# Mutating a nanobody against a tRNA methyltransferase THUMP domain

The target is the THUMP domain of *Thermus thermophilus* tRNA (guanine(6)-N2)-methyltransferase.

Target sequence: EALGLRLAHHLVLFRARLLLSREDPLGALERAALALPWPELEGAGSFRVEARREGEHPFTSPEVERRVGEALHRAYGVPVDLKRPAVRVRVDVRGEEAFLGVQL

Starting nanobody, numbered sequentially along the chain: QVQLVESGGGMVQPGGSLRLSCAASGFISDSDFMSWVRRAPGKGPEWVSVINGEIKLTSYADSVEGRFTISRDNAKNTLYLQMNSLKPEDTALYYCARLFDALPGDYDYWGQGTQVTVSS

Folding the sequences together gives this model.
């Protein structure tokens, strides 16, 4: 059975779930990302953040990607590469909830 | 000033359980990120878990996911780590700490640690 086949291109190890602040949801995402360790980023050649959203929000996916990406770049010193990143950090936003993880 | 005091460590057989406590003397807000960090013999610090009550966030290192549970009792100003299915690899000095301004690995308050030894 090929249960992993449909997941092989979309496997994500989610490490945290949070409720988004109504006052500063991008700030909540930034703070959460900085509070988690990202061992995949240590020594990585490059990374990017990929955000996906379900529902309506007062922010866009690129805004999430920029805010979290800039924070992790500042903290880990890893260059951003939008086309061929070595590490893909995922931020999934569903309504008032967000999930942070790494795509495997 | 905040002081953090860990307790609840001890010797336990593989497969056993322990509950660690971190009593805070001073104000710890629901908005603070509080962590458990451990240091095994001869190794550097290893992050174990984090909690933030304001945004309802908990997270765990891959090595402990499913076995450990972080929680907080605001009335007692105490942080907990329930440790189940303990393995010899979990042997370490366990610290609770407050993350400074949500920066990775930047803790402004630490406890003295509590020793956990899983017998071999």
């Amino acid at each position: 059975e090929a249960l992993g086949l449909r997941l092989a291109h979309h496997l994500v190890l989610f490490r945290a779930r949070l409720l988004l602040s109504r006052e500063d949801p991008l700030g909540a995402l930034e703070r959460a990302a900085l509070a988690l360790p990202w061992p995949e980023l240590e020594g990585a050649g490059s990374f990017r953040v990929e955000a996906r959203r379900e529902g309506e929000h007062p922010f866009t996916s690129p805004e999430v990607e920029r805010r979290v990406g800039e924070a992790l770049h500042r903290a880990y010193g890893v260059p951003v590469d939008l086309k061929r990143p070595a590490v893909r950090v995922r931020v999934d936003v569903r309504g008032e909830e967000a999930f942070l993880g790494v795509q495997l | 000033q905040v002081q953090l005091v860990e307790s609840g460590g001890g010797m336990v057989q593989p497969g056993g359980s322990l509950r660690l406590s971190c009593a805070a003397s001073g104000f710890i807000s629901d908005s603070d990120f509080m962590s458990w960090v451990r240091r095994a013999p001869g190794k550097g610090p290893e992050w174990v878990s984090v909690i933030n009550g304001e945004i309802k966030l908990t997270s765990y290192a891959d090595s402990v996911e499913g076995r450990f549970t972080i929680s907080r009792d605001n009335a007692k100003n105490t942080l907990y780590l329930q440790m189940n299915s303990l393995k010899p690899e979990d042997t370490a000095l366990y610290y609770c700490a407050r993350l400074f301004d949500a920066l990775p690995g930047d803790y402004d308050y630490w406890g003295q640690g509590t020793q956990v030894t899983v017998s071999s």

All structures and binding outcomes here are computer predictions, not measurements.

## p.Pro104Val

Does p.Pro104Val make this binder stickier to the target?

Prediction: No, far less sticky, so the starting design remains the incumbent.

In the binder's CDR3 loop, Pro104 rests against target helix residues Leu34 and Ala75. Valine finds no lasting contact here. Proline restricts the backbone, so its rigidity may help position this version of the loop.

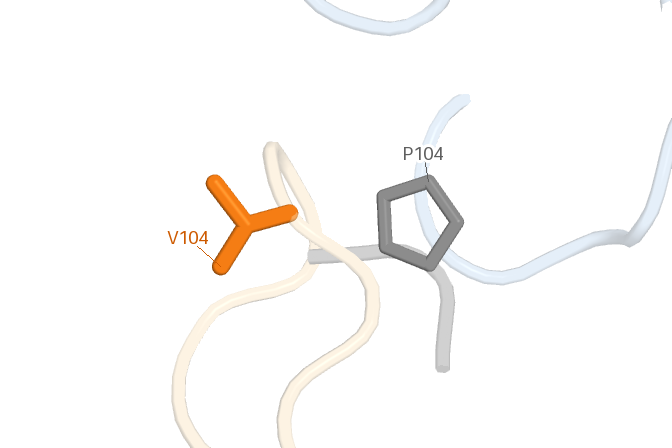
Close-up of p.Pro104Val, old binder overlaid on the new pose, with the old side chain gray and the new orange; target residues, otherwise blue, are too distant to draw. Only one of the repeated predictions is pictured each time, with dashes for its possible hydrogen bonds; the description keeps to bonds found in a majority of the models.

## p.Pro104Met

Is there any binding benefit from p.Pro104Met?

Prediction: None. It is a serious liability.

Flexible methionine replaces the ring that meets target Leu34 and Ala75, and the binder can no longer be placed reliably. Lost rigidity is again plausible, but there are no dependable contacts to confirm it.

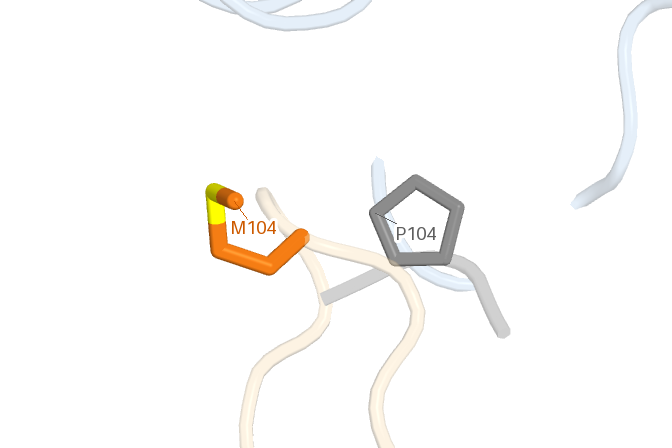
Close-up of p.Pro104Met, old binder overlaid on the new pose, with no target residue near enough to draw.

## p.Leu57Trp and p.Ala102Trp

Is the variant with p.Leu57Trp and p.Ala102Trp an improvement over the incumbent?

Prediction: No, it is a large step backward.

In the incumbent, CDR2 Leu57 nestles among target Ala16, Leu18 and Ala32, while CDR3 Ala102 meets target Arg31. Two tryptophans may be too bulky, although the new pose is uncertain and neither can be blamed individually.

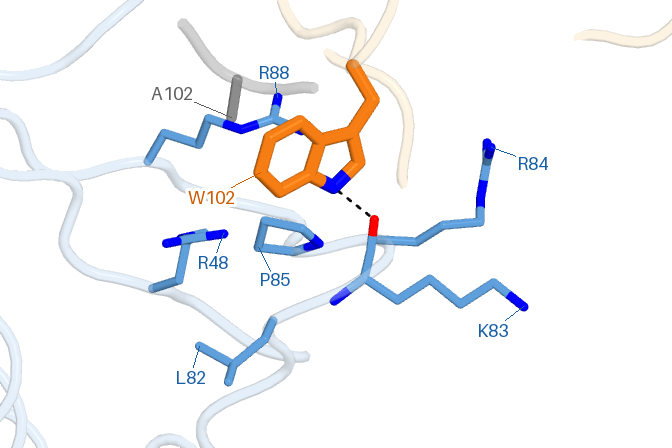
Close-up of p.Ala102Trp, old binder overlaid on the new pose, with target residues including Arg48, Leu82 and Arg84.

## p.Phe33Leu, p.Val50Tyr and p.Ser59Glu

Do p.Phe33Leu, p.Val50Tyr and p.Ser59Glu make this a weaker binder?

Prediction: Yes, a much weaker binder.

CDR1 Phe33 ordinarily covers target Arg31, Ala32 and Ala35. In CDR2, Val50 grazes target Leu36, and Ser59 hydrogen-bonds to the backbone of target Arg15. The variant removes one ring, adds another and introduces a charge; without a trustworthy pose, the cause stays unresolved.

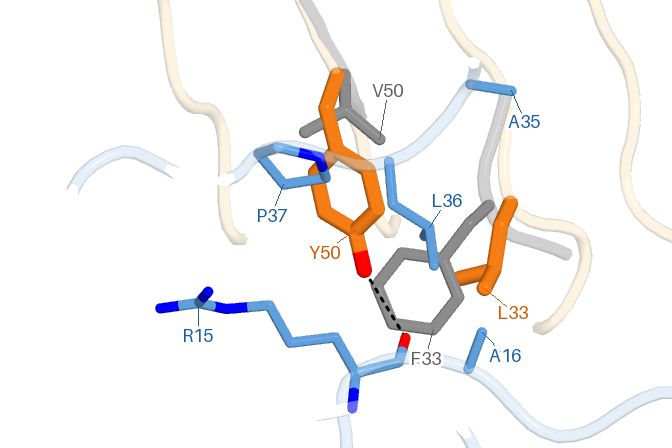
Close-up of p.Phe33Leu and p.Val50Tyr, old binder overlaid on the new pose, with target Arg15, Ala16, Ala35, Leu36 and Pro37.

## p.Phe33Tyr, p.Glu54Tyr and p.Leu57Phe

Do p.Phe33Tyr, p.Glu54Tyr and p.Leu57Phe make the binder stickier?

Prediction: No, much less sticky.

Replacing CDR2 Glu54 removes the charge behind its salt bridge to target Arg31. Binder positions 33 and 57, both against the target helix, also grow. Lost charge pairing or crowding could matter, but the new arrangement is too uncertain to tell.

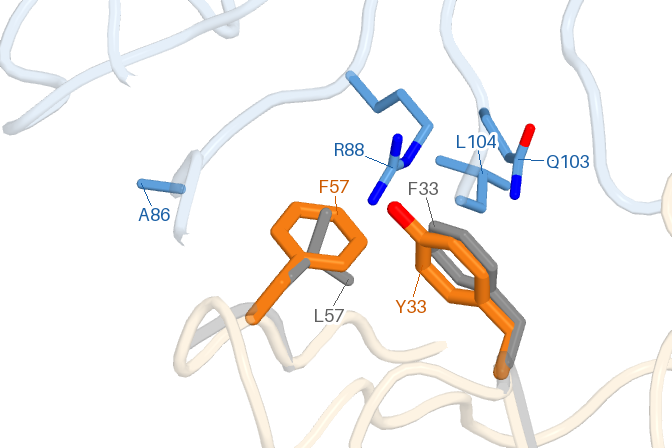
Close-up of p.Leu57Phe and p.Phe33Tyr, old binder overlaid on the new pose, with target Ala86, Arg88, Gln103 and Leu104.

## p.Thr58Leu, p.Ala102Gly and p.Leu103Arg

Does any binding benefit come from p.Thr58Leu, p.Ala102Gly and p.Leu103Arg?

Prediction: Yes, a benefit, and all three enter the new incumbent.

Where CDR2 Thr58 only brushes the target strand, Leu58 forms a backbone-to-backbone hydrogen bond with target Arg17. In CDR3, Gly102 gives up alanine's contact with target Arg31, and Arg103, like the leucine before it, skims target Leu34. Better strand pairing may explain the gain, though no mutation is tested alone.

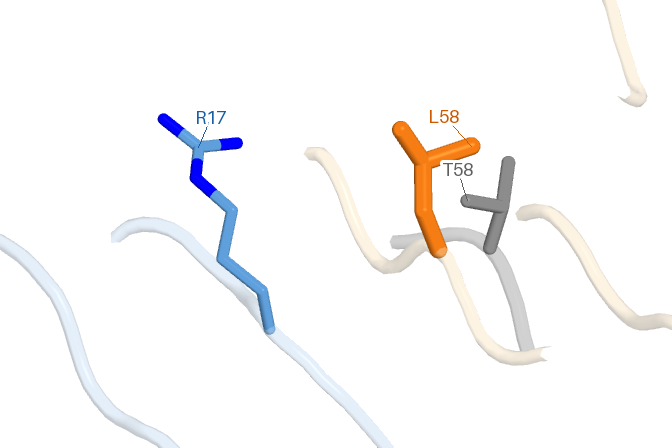
Close-up of p.Thr58Leu with target Arg17.

## p.Lys56Val

Is the p.Lys56Val variant an improvement over the incumbent?

Prediction: No, it is a major step backward.

Both residues at this CDR2 position lie against target Leu19. Elsewhere, binder Pro104 loses target Ala75, while new backbone hydrogen bonds appear. These contacts do not readily explain the drop; valine's branching near the backbone may suit the loop poorly.

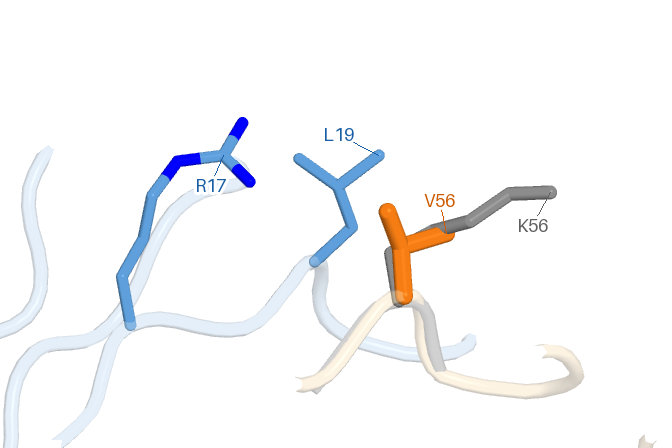
Close-up of p.Lys56Val with target Arg17 and Leu19.

## p.Ser29Asp and p.Lys56Gly

Might p.Ser29Asp and p.Lys56Gly weaken the binder?

Prediction: It is not weaker, just about equivalent, and the incumbent stays.

CDR1 position 29 has no persistent target contact either way. Binder Gly56 gives up lysine's packing against target Leu19, and binder Asp62 loses its salt bridge to target Arg15. New hydrogen bonds from the backbone of binder Gly53 and Glu54 to target Arg22 may compensate.

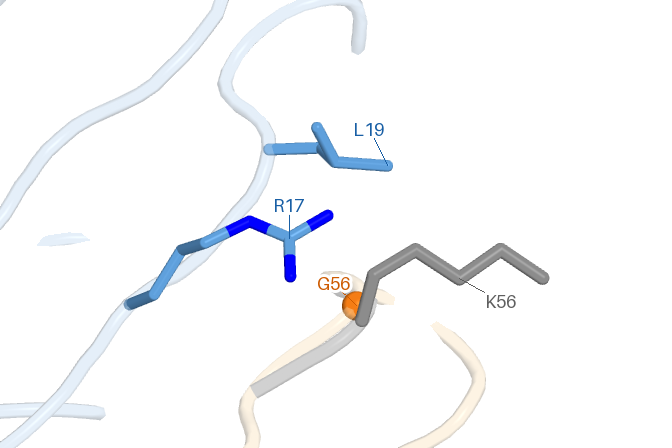
Close-up of p.Lys56Gly with target Arg17 and Leu19.

## p.Ile55Met and p.Arg103Trp

Do p.Ile55Met and p.Arg103Trp make the binder stickier?

Prediction: No, far less sticky.

CDR2 Met55 keeps isoleucine's contacts and also reaches target Arg31, while CDR3 Trp103 finds no stable partner. Binder Glu54 loses its salt bridge to that arginine, and binder Leu58 its bond to target Arg17. Added packing may be poor compensation for these polar links.

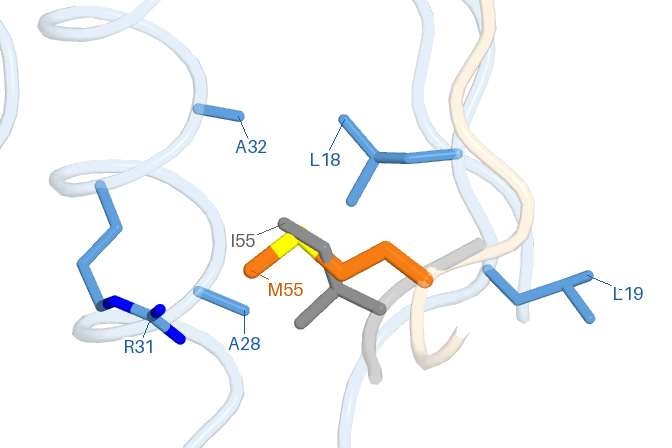
Close-up of p.Ile55Met with target Leu18, Leu19, Ala28, Arg31 and Ala32.

## p.Pro104Phe

Is there any binding benefit from p.Pro104Phe?

Prediction: Yes, a large benefit. This variant becomes the incumbent.

Binder Pro104 lies against target Leu34, Ala75 and Tyr76. Phenylalanine instead settles on target Ala35, Leu36 and Pro37, where the helix becomes a loop, and forms a backbone-to-backbone hydrogen bond with target Leu34. Unlike proline, it has a backbone NH to donate, so both bonding and hydrophobic packing plausibly contribute.

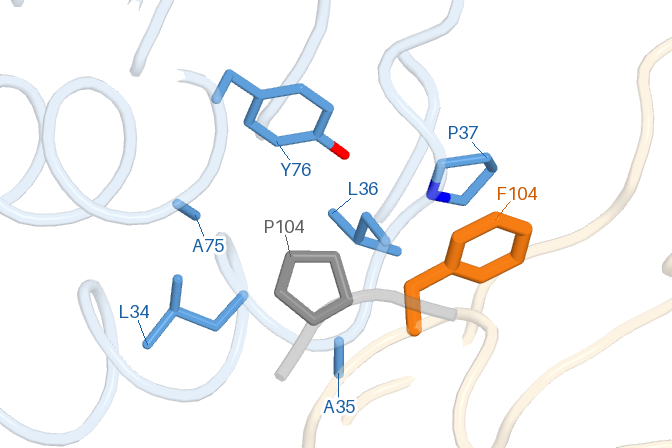
Close-up of p.Pro104Phe with target Leu34 through Pro37, Ala75 and Tyr76.

## p.Asn52Tyr, p.Leu57Gly and p.Leu58Met

Do p.Asn52Tyr, p.Leu57Gly and p.Leu58Met improve on the incumbent?

Prediction: No, together they are a large step backward.

In CDR2, Tyr52 reaches target Ala16, Ala32, Ala35 and Leu36, and Met58 preserves the backbone bond to target Arg17. However, binder Gly57 lacks leucine's packing against target Leu18 and Ala32, and the bond to target Leu19 shifts from binder Ile55 to Lys56. The new ring may not offset this rearrangement.

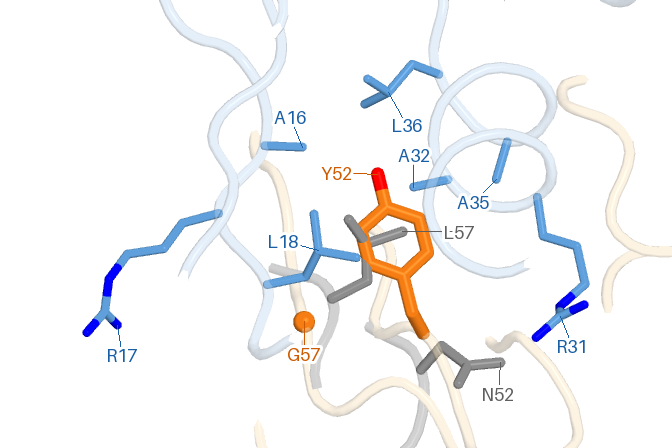
Close-up of p.Asn52Tyr and p.Leu57Gly with target residues including Ala16, Leu18, Ala32 and Leu36.

## p.Lys56Gly

Does p.Lys56Gly alone make this a weaker binder?

Prediction: Not weaker, just roughly equivalent. The incumbent keeps lysine.

Glycine again trades packing against target Leu19 for glancing contact with the strand, while binder Ile55 gains contact with target Arg31. The lysine side chain appears dispensable, suggesting that valine's earlier penalty reflects shape more than lost charge.

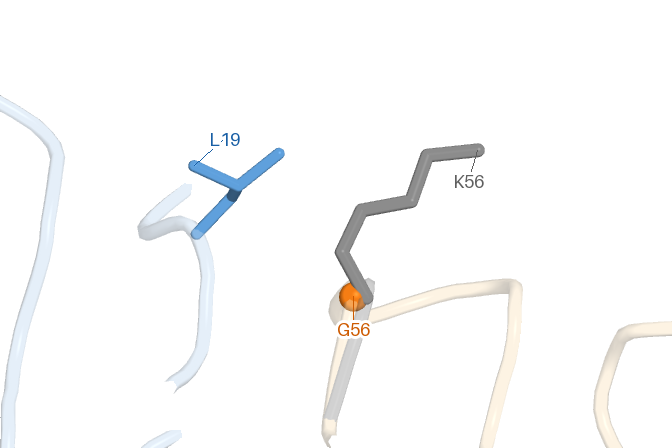
Close-up of p.Lys56Gly with target Leu19.

## p.Leu58Glu

Does p.Leu58Glu make the binder stickier?

Prediction: No, about equally sticky, so leucine stays.

Glutamate forms no salt bridge with nearby target Arg17, and the backbone bond to that residue disappears. A new backbone bond between binder Gly102 and target Ala35 may help balance the loss. Neighboring opposite charges do not necessarily pair.

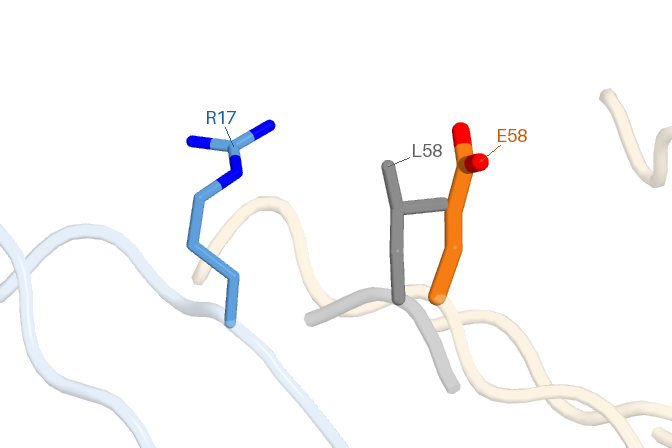
Close-up of p.Leu58Glu with target Arg17.

## p.Asn52Trp

Does p.Asn52Trp bring any binding benefit?

Prediction: None. It is a slight liability.

Binder Asn52 hardly reaches target Arg31, whereas tryptophan presses against target Leu18, Ala28 and Arg31. Meanwhile, binder Glu54 loses its salt bridge and binder Ile55 its contact with target Leu18. The large ring seems to compete with its neighbors for the same surface.

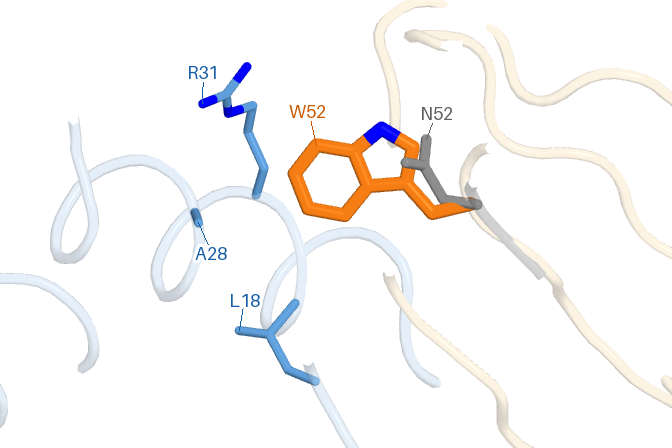
Close-up of p.Asn52Trp with target Leu18, Ala28 and Arg31.

## p.Gly53Asp and p.Phe104Val

Is the variant with p.Gly53Asp and p.Phe104Val an improvement over the incumbent?

Prediction: Yes, a slight improvement, and both mutations are carried forward.

CDR2 position 53 makes no sustained target contact either way. Binder Val104 retains phenylalanine's backbone bond and packing partners, so a ring appears unnecessary. Binder Trp47 and Ser59 gain contact with target Leu36, and binder Asp62 regains its salt bridge to target Arg15. Neither mutation can be credited alone.

Valine's poor result in the starting design suggests that context matters, perhaps including the since-mutated binder positions 102 and 103.

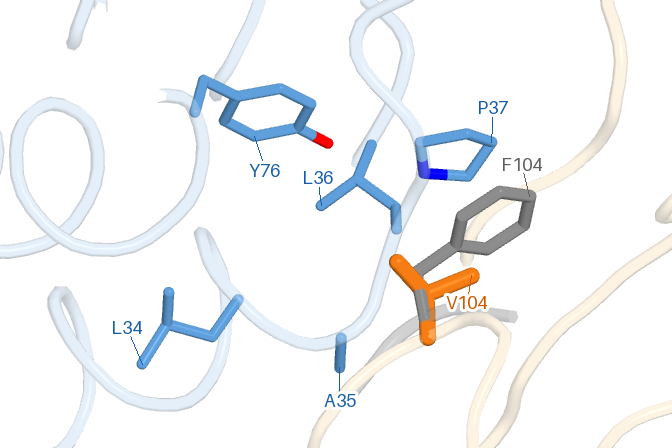
Close-up of p.Phe104Val with target Leu34 through Pro37 and Tyr76.

## p.Leu57Phe, p.Arg103Gly and p.Val104Tyr

Might p.Leu57Phe, p.Arg103Gly and p.Val104Tyr make this a weaker binder?

Prediction: Yes, a far weaker binder, so the incumbent stays.

Binder Tyr104 keeps valine's contacts, and Phe57 adds target Ala16 and Leu36, but binder Gly103 loses arginine's packing against target Leu34. The binder's Glu54 salt bridge also disappears, as does its Trp47 contact with target Leu36. Extra bulk may displace neighbors, although the three effects cannot be separated.

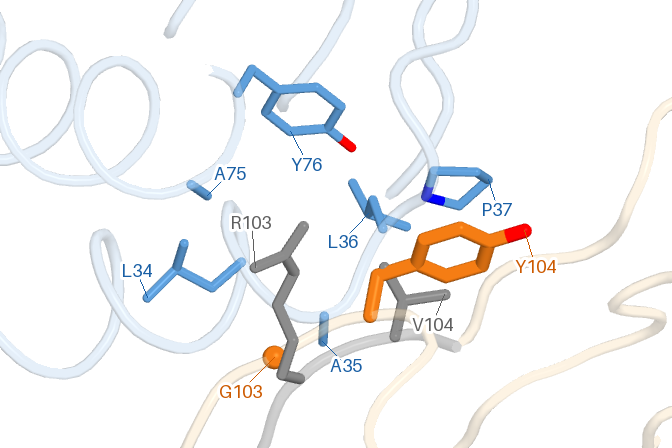
Close-up of p.Val104Tyr and p.Arg103Gly with target Leu34 through Pro37, Ala75 and Tyr76.

## What this target wants from a binder

The best design carries p.Gly53Asp, p.Thr58Leu, p.Ala102Gly, p.Leu103Arg and p.Pro104Val. It is predicted to bind far better than the start, and its interface is modelled with confidence.

Final sequence: QVQLVESGGGMVQPGGSLRLSCAASGFISDSDFMSWVRRAPGKGPEWVSVINDEIKLLSYADSVEGRFTISRDNAKNTLYLQMNSLKPEDTALYYCARLFDGRVGDYDYWGQGTQVTVSS

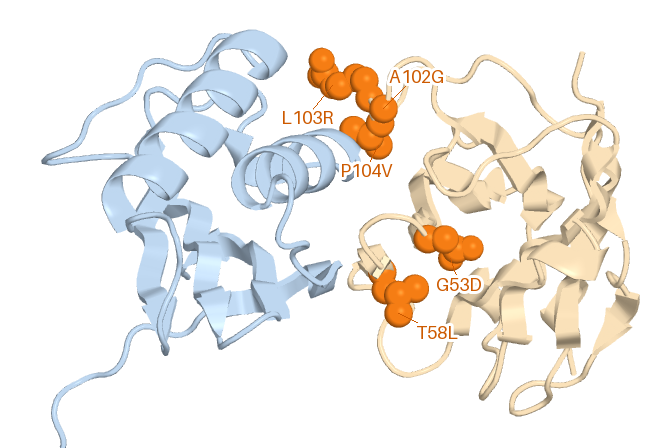
The final complex, with the target pale blue, the binder pale orange and side chains differing from the start as orange spheres.

Along the target strand, the predictions favor backbone pairing with CDR2: binder Ile55 with target Leu19 and, less critically, binder Leu58 with target Arg17. The binder's small, polar Ser59 bonds to the backbone of target Arg15, while its medium-sized aliphatic Ile55 and Leu57 supply hydrophobic packing.

On the target helix, they favor keeping the binder's aromatic Phe33 and hydrophobic Leu99 against target Ala35, and its acidic Glu54 paired with target Arg31. At the helix end, they favor a hydrophobic residue at binder position 104 whose backbone bonds to target Leu34. Phenylalanine or valine serves in designs carrying Leu58, Gly102 and Arg103, with framework Trp47 sharing the adjacent target loop.

Binder position 56 tolerates glycine, and 58 tolerates glutamate. The predictions disfavor valine at 56, replacing Pro104 with valine or methionine in the original loop, and variants adding large rings at 52 or 57. Extra contacts are not expected to help when they cost the Glu54 salt bridge or disturb the existing packing.